The target is a bacterial FAS1-like dehydratase domain-containing protein.

Target sequence: MYIDREKARDHAIAPLPFEVERGRLRFFAETIGLTDPIYHDVDAARRRGHRDLPVPPTFLSNALELEIPNPLGWLAELGGDLTKTTHAEQGFTYHAMAYAGDRLMLERKVVDVYTKKNGALEFVVKNTQVKRDDETLADARFVIVLRHPEATG

Starting binder: MDEELLRRAKEALKEVLEEYDVDIDFDEDVVQYVEIRDDGKFAVSLSWPPDIPPEVASKMIRVFAEIVWDEMERRRR

Computed backbone of the complex, before any changes:
């Protein structure tokens, strides 16, 4: 089964609110090996000019989506077989810093669907915006590939 | 300046590919993009043959973005 491009682009994925907590930020920073005190100590962060613990940019693209129950549910709703996925591209654009205590909104949408190799590979392009009120803090682009091993083109 | 940053990033990304025994040639198969602005914004992306496992792809873009961010923070001090 192939995903219909126009149906996918019109598919509403519910926006998800997310409050940035110091504990989650500290754990993330430890996990990825960030040793600068600004990521762990609020007073150190404030001395460096931050209003609270700064959010590492990659927290905005990967960690936030991993906090969502069933993070690929939107793809399954469109008919994608989650057991046949790989990646072809991942991009990340950073605009502005988030901090502990911020209330963020994740807005995800499918921006394109196309095939290659006579339908053996189906590409699904998703964009995630991370917003604080009306300000976009970061964008993430995901090019997910669904395999269709029975395709004969 | 940006040449040194890209060299550091390439070295680290090749190490990720080796760690996971991924059979691609970074120089031939991976397209890197980076843009760093003086207002603190940046963009990174990686594209590769559509055979990269999700866990490897996730680590590669994370490593790339972290290297860029660390360099930007050093310049800010």
């Amino acid at each position: 089964m192939y995903i219909d491009r126009e149906k996918a682009r019109d598919h509403a994925i519910a926006p998800l609110p997310f409050e940035v907590e110091r504990g989650r930020l500290r754990f993330f920073a430890e996990t990825i090996g960030l040793t600068d005190p600004i990521y762990h100590d609020v007073d150190a962060a404030r001395r460096r000019g931050h209003r609270d613990l700064p959010v590492p940019p990659t927290f905005l693209s990967n960690a936030l989506e991993l906090e969502i129950p069933n993070p690929l549910g939107w793809l399954a709703e469109l008919g994608g077989d989650l057991t046949k996925t790989t990646h072809a591209e991942q991009g990340f654009t950073y605009h502005a810093m988030a901090y502990a205590g911020d209330r963020l909104m994740l807005e995800r949408k499918v921006v394109d669907v196309y095939t290659k190799k006579n339908g053996a590979l189906e590409f699904v392009v998703k964009n995630t915006q991370v917003k604080r009120d009306d300000e976009t803090l970061a964008d993430a682009r995901f090019v997910i590939v669904l395999r269709h091993p029975e395709a004969t083109g | 300046m940006d040449e040194e940053l890209l060299r550091r990033a390439k070295e680290a990304l090749k190490e990720v590919l080796e760690e996971y025994d991924v059979d691609i040639d970074f120089d031939e198969d991976v397209v890197q993009y980076v843009e760093i602005r003086d207002d603190g914004k940046f963009a990174v992306s990686l594209s590769w043959p559509p055979d990269i496992p999700p866990e490897v792809a996730s680590k590669m873009i994370r490593v790339f973005a972290e290297i860029v961010w660390d360099e930007m923070e050093r310049r800010r001090r």

Every target–binder complex here is a computed model, and every outcome is a prediction drawn from those models rather than a measurement.

## Design 1

The starting binder receives Ala43→Ser, Val44→Leu and Arg62→Tyr, and ranks about the same. On the binder's second strand, Ser43 adds a hydrogen bond to target Thr93, while Leu44 preserves the backbone pairing with target Phe92. On its second helix, position 62 trades target Ile32 for Thr58. The start remains the running best.

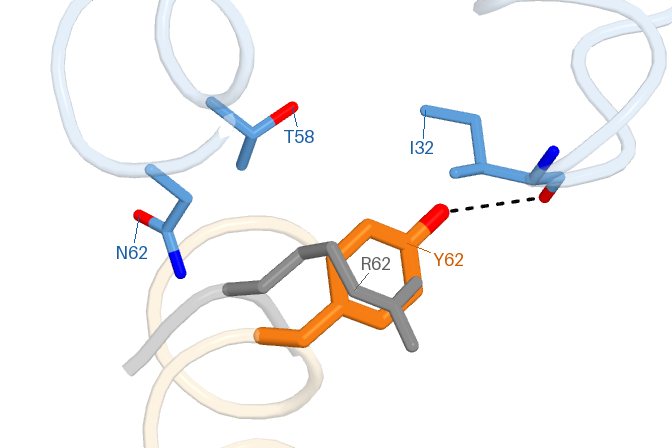
Arg62→Tyr, with the old side chain in gray, the new in orange, and target Ile32, Thr58 and Asn62 in blue. The close-ups each come from a single predicted structure, whose polar contacts are dashed; the text goes by what most predictions agree on, which may be fewer bonds.

## Design 2

Arg62→Leu and Glu66→Phe have a negative predicted effect. Both original helix residues lean against target Ile32, whereas Leu62 meets target Asn62 and Phe66 meets target Leu34. Two charges give way to hydrophobic groups, but their effects cannot be separated.

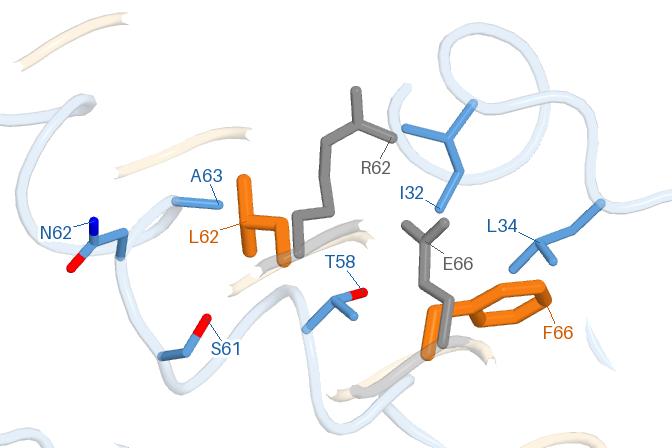
Arg62→Leu and Glu66→Phe near target Ile32, Leu34 and Asn62.

## Design 3

With Gly40→Phe and Ser47→Arg, the binder ranks far worse. Gly40 only grazes target Tyr94, while Phe40 reaches target His50 and Met97. Further along the strand, Arg47 adds a salt bridge to target Glu89. These apparently favorable contacts do not explain the drop.

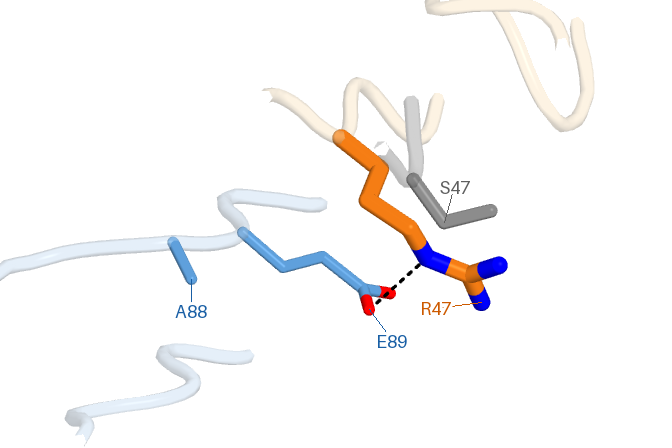
Ser47→Arg beside target Ala88 and Glu89.

## Design 4

Glu66→Lys leaves the ranking essentially unchanged and is not kept. The helix glutamate rests against target Ile32, while lysine finds no lasting partner. Neither that contact nor the negative charge appears essential here.

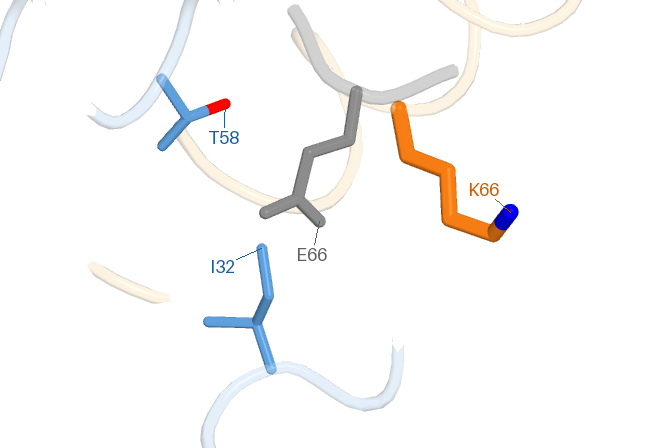
Glu66→Lys with target Ile32 and Thr58.

## Design 5

The predicted effect of Gly40→Ala, Leu46→Phe and Arg76→Tyr is strongly negative. Ala40 touches target His95, position 46 keeps its backbone bond to target Gln90, and helix position 76 still has no steady partner. The binder shifts, and although new contacts form elsewhere, its Phe42 loses its packing against target Pro57 and Phe92. That hydrophobic loss may outweigh the gains.

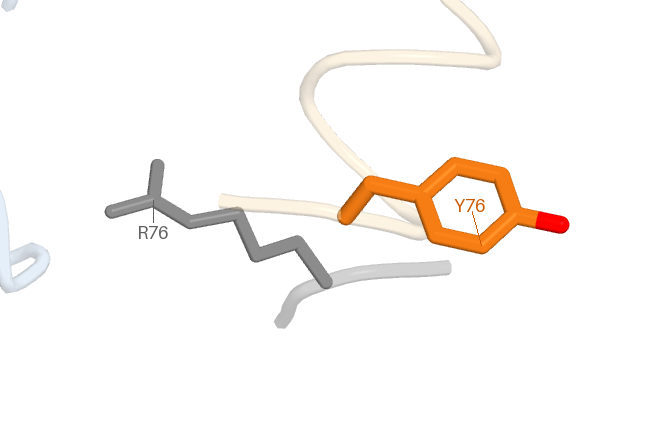
Arg76→Tyr, with the old binder overlaid on the new pose and no target residue near enough to draw.

## Design 6

Arg37→Asp with Arg62→Glu ranks worse. Position 37, on the first strand, makes no lasting target contact in either form, while position 62 moves from target Ile32 to Thr58. Design 1 tolerates the same change of partner, so the charge reversals are a likelier cause.

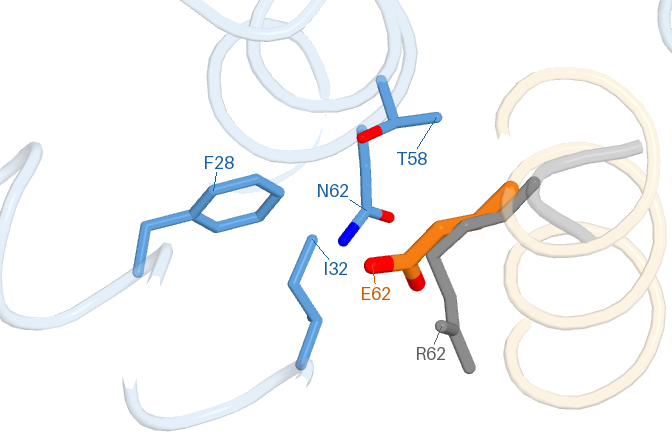
Arg62→Glu among target Phe28, Ile32, Thr58 and Asn62.

## Design 7

Combining Phe42→Trp and Ser47→Asn has a large negative predicted effect. In the running best, Phe42 nestles among target Pro57, Phe92 and Tyr94, and Ser47 touches target Glu89. The variant cannot be placed reliably. Tryptophan may be too bulky for the phenylalanine's site, though it is not tested alone.

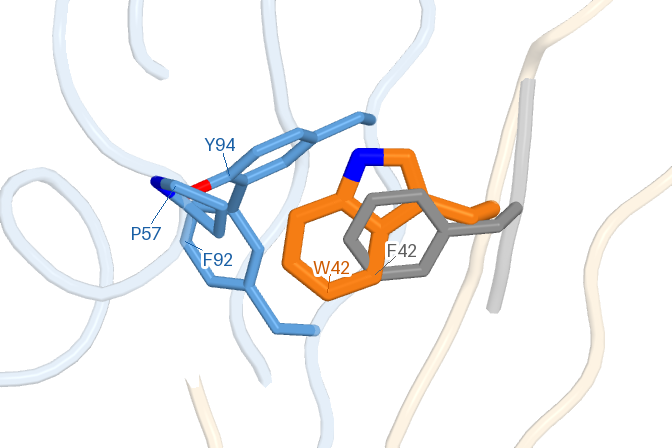
Phe42→Trp with target Pro57, Phe92 and Tyr94.

## Design 8

Trp48→Ile alone ranks far worse. In the loop after the second strand, tryptophan lies across target His87, Ala88 and Glu89 and hydrogen-bonds to the backbone of His87. With isoleucine, no dependable binding arrangement emerges. The broad ring and its hydrogen-bond donor, both missing from isoleucine, probably anchor this end of the strand.

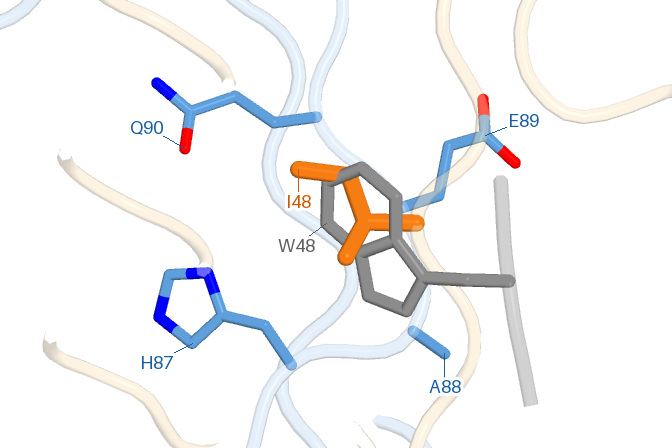
Trp48→Ile, overlaid on the earlier pose, along target His87 to Gln90.

## Design 9

For Met1→Ser and Ser45→Ile, the predicted effect is negative. Position 1 has no steady target contact before or after. On the strand, Ser45 skims target Gln90 and Gly91, whereas Ile45 presses against target Glu89. A hydrophobic group may suit that acidic neighbor poorly.

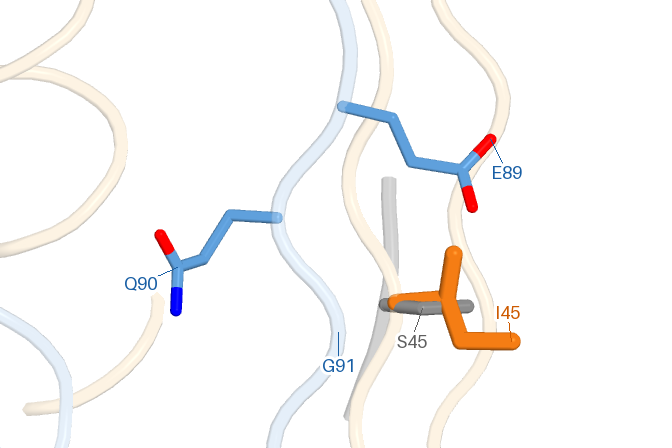
Ser45→Ile opposite target Glu89, Gln90 and Gly91.

## Design 10

Ser45→Lys ranks better and becomes the running best. Lysine lies along target Glu89 and Gly91, where serine offered little contact. Its positive charge plausibly complements the glutamate, although no salt bridge is seen. Binder Ser47 gains a hydrogen bond to target Glu89 and binder Pro50 reaches target Phe123, while binder Trp48 gives up packing against target His87 and Glu89.

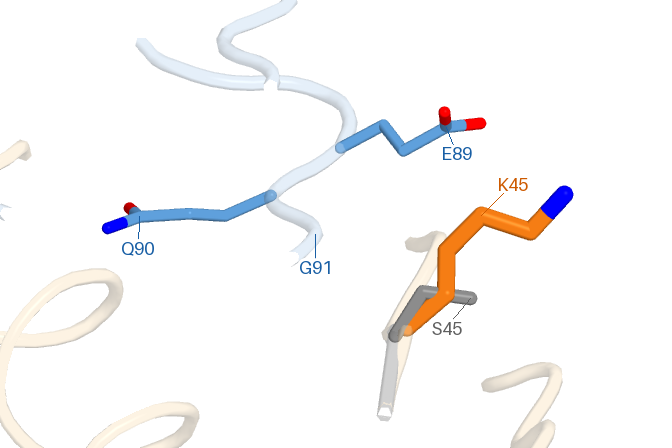
Ser45→Lys opposite target Glu89, Gln90 and Gly91.

## Design 11

Ser47→His and Ser58→Asn have a positive predicted effect, and both join Lys45 in the running best. Position 47 exchanges its hydrogen bond to target Glu89 for one to the backbone of target Ala88. On the helix, Ser58 bonds only to target Asn62, while Asn58 bridges target Asn62 and Gln90. An amide that both donates and accepts hydrogen bonds seems suited to this polar pair, but either replacement could account for the gain.

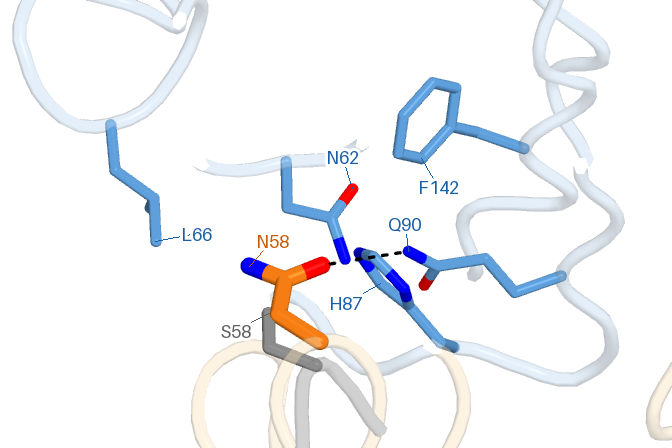
Ser58→Asn near target Asn62, His87 and Gln90.

## Design 12

Adding Asp21→Gly and Ile61→Met makes the binder rank far worse. Loop residue Asp21 has no regular target partner, helix residue Ile61 sits against target Gln90 and Gly91, and the variant's placement is uncertain. Methionine may fit less well, or glycine may loosen the binder's fold.

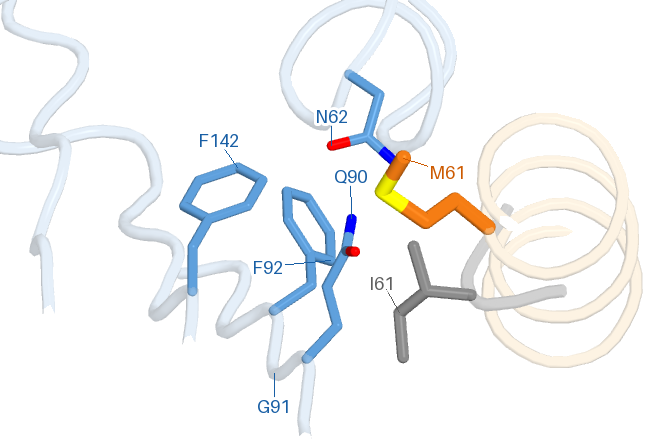
Ile61→Met, overlaid on the earlier pose, near target Gln90, Gly91 and Phe92.

## Design 13

Pro49→Asn and Glu73→Tyr have a strongly negative predicted effect. Loop residue Pro49 only brushes target His87 and Ala88, while helix residue Glu73 hydrogen-bonds to target Tyr39. The variant yields no trustworthy complex. Losing that bond, or proline's stiffness beside binder Trp48, could be responsible.

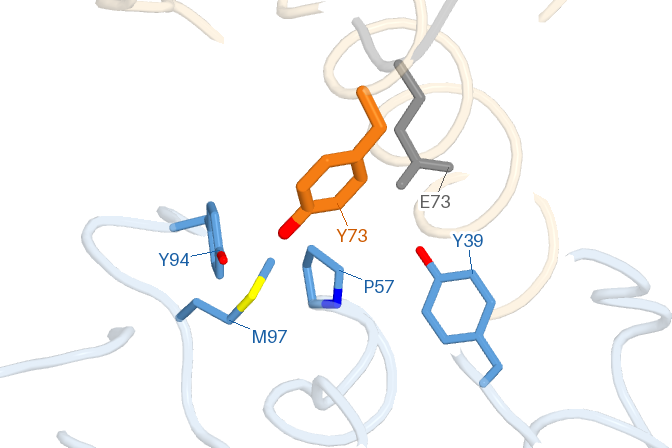
Glu73→Tyr, overlaid on the earlier pose, near target Tyr39, Pro57, Tyr94 and Met97.

## Design 14

Lys45→Met ranks far worse. Methionine still touches target Glu89 and Gly91, but binder Pro50 leaves target Phe123, and binder Ile52 and Pro54 lose their contacts with target His87. Methionine is similarly long but uncharged, so the result points to lysine's charge, in keeping with the poorer rankings of serine and isoleucine here.

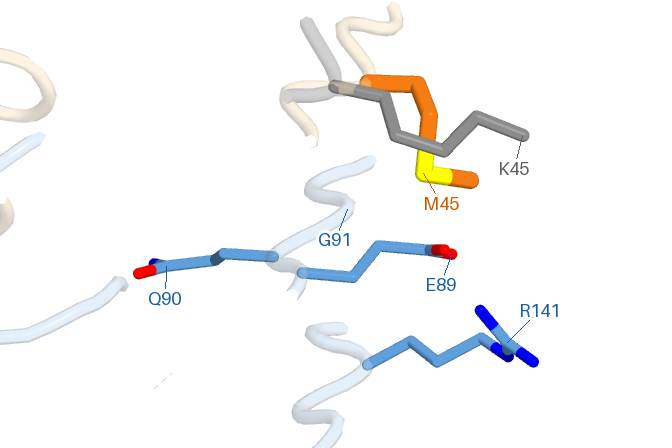
Lys45→Met with target Glu89, Gly91 and Arg141.

## Design 15

Together, His47→Glu, Arg62→Met and Ala65→Ile rank better, and all enter the running best. On the helix, Ala65 hardly reaches the target, whereas Ile65 fits against target Pro57, Thr58 and Phe92. Met62 keeps the arginine's current contact with target Thr58 and adds target Asn62. Glu47 gives up the bond to target Ala88 and sits near the like charge of target Glu89. Fuller helix packing may outweigh that repulsion, though no replacement is isolated.

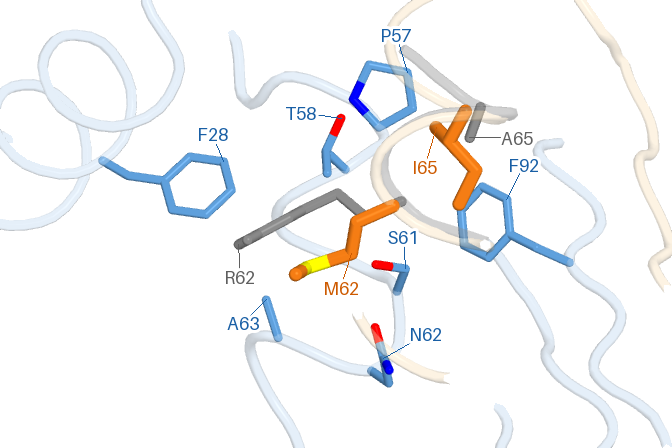
Arg62→Met and Ala65→Ile with target Pro57, Thr58, Asn62 and Phe92.

## Design 16

The predicted effect of Val30→Ile, Tyr33→Thr and Lys41→Arg is roughly neutral, and none is carried forward. Loop position 30 and first-strand position 33 make no steady target contacts either way. Arg41, long and basic like lysine, retains the contact with target His95.

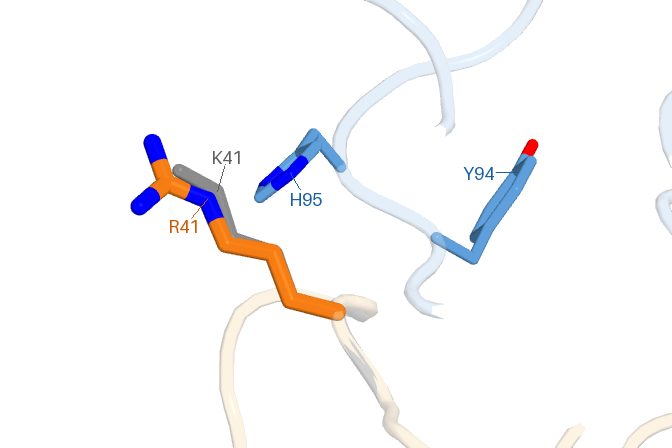
Lys41→Arg beside target Tyr94 and His95.

## Design 17

With Phe42→Asp, Glu47→Leu and Ile61→Val, the binder ranks far worse. No reliable placement remains to compare with the old contacts of Glu47 with target Glu89 and Ile61 with target Gln90. Aspartate would put a charge where Phe42 meets the rings of target Pro57, Phe92 and Tyr94, a plausible but unproven cause.

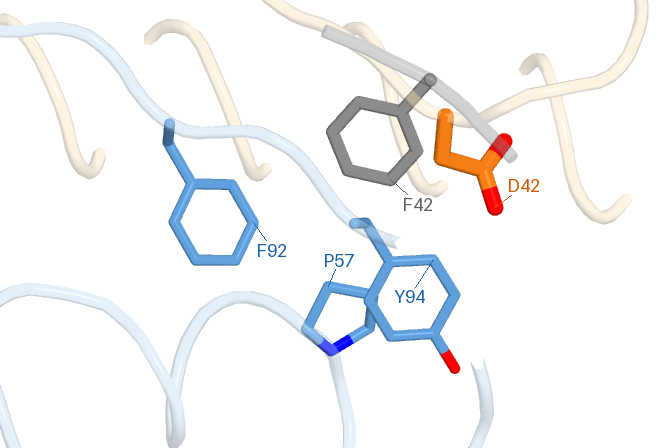
Phe42→Asp, overlaid on the earlier pose, with target Pro57, Phe92 and Tyr94.

## The overall best

Design 15 is the overall best, carrying Ser45→Lys, Ser47→Glu, Ser58→Asn, Arg62→Met and Ala65→Ile. It ranks far better than the start, and its interface is predicted with confidence.

Final binder: MDEELLRRAKEALKEVLEEYDVDIDFDEDVVQYVEIRDDGKFAVKLEWPPDIPPEVANKMIMVFIEIVWDEMERRRR

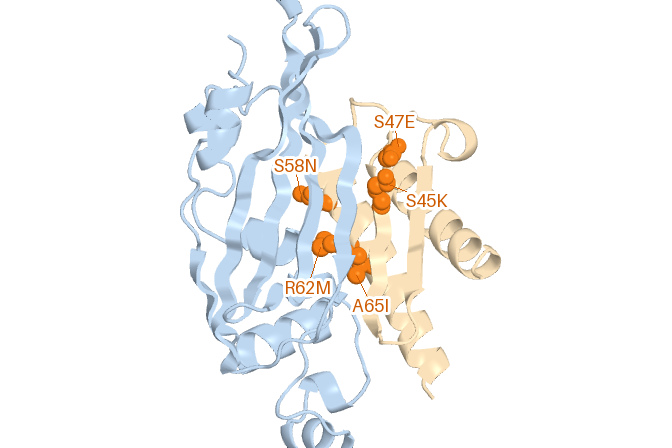
The final complex, with the target pale blue, the binder pale orange, and side chains that differ from the start as orange spheres.

## What the predictions favor

The predictions favor a binder that pairs with the target's strand, joining the backbones of binder positions 42, 44, 46 and 48 to target Tyr94, Phe92, Gln90 and Ala88. Binder Phe42 and Trp48 supply aromatic rings at either end, with Lys45 between them beside target Glu89. Single replacements directly support Trp48 and Lys45, while the case for Phe42 rests on combined changes.

On the binder's helix, combined changes suggest an amide at 58 for target Asn62 and Gln90, methionine at 62, and isoleucine at 61 and 65, the latter covering the patch around target Pro57 and Phe92. Binder Trp69 and loop residue Pro50 also contact the target but are never varied. Positions 41, 43, 44 and 66 tolerate some change, and the preference at 47 is unresolved.

The models disfavor isoleucine in place of binder Trp48 and hydrophobic side chains at 45. Less certainly, they disfavor enlarging or charging position 42 and replacing Pro49, Ile61 or Glu73.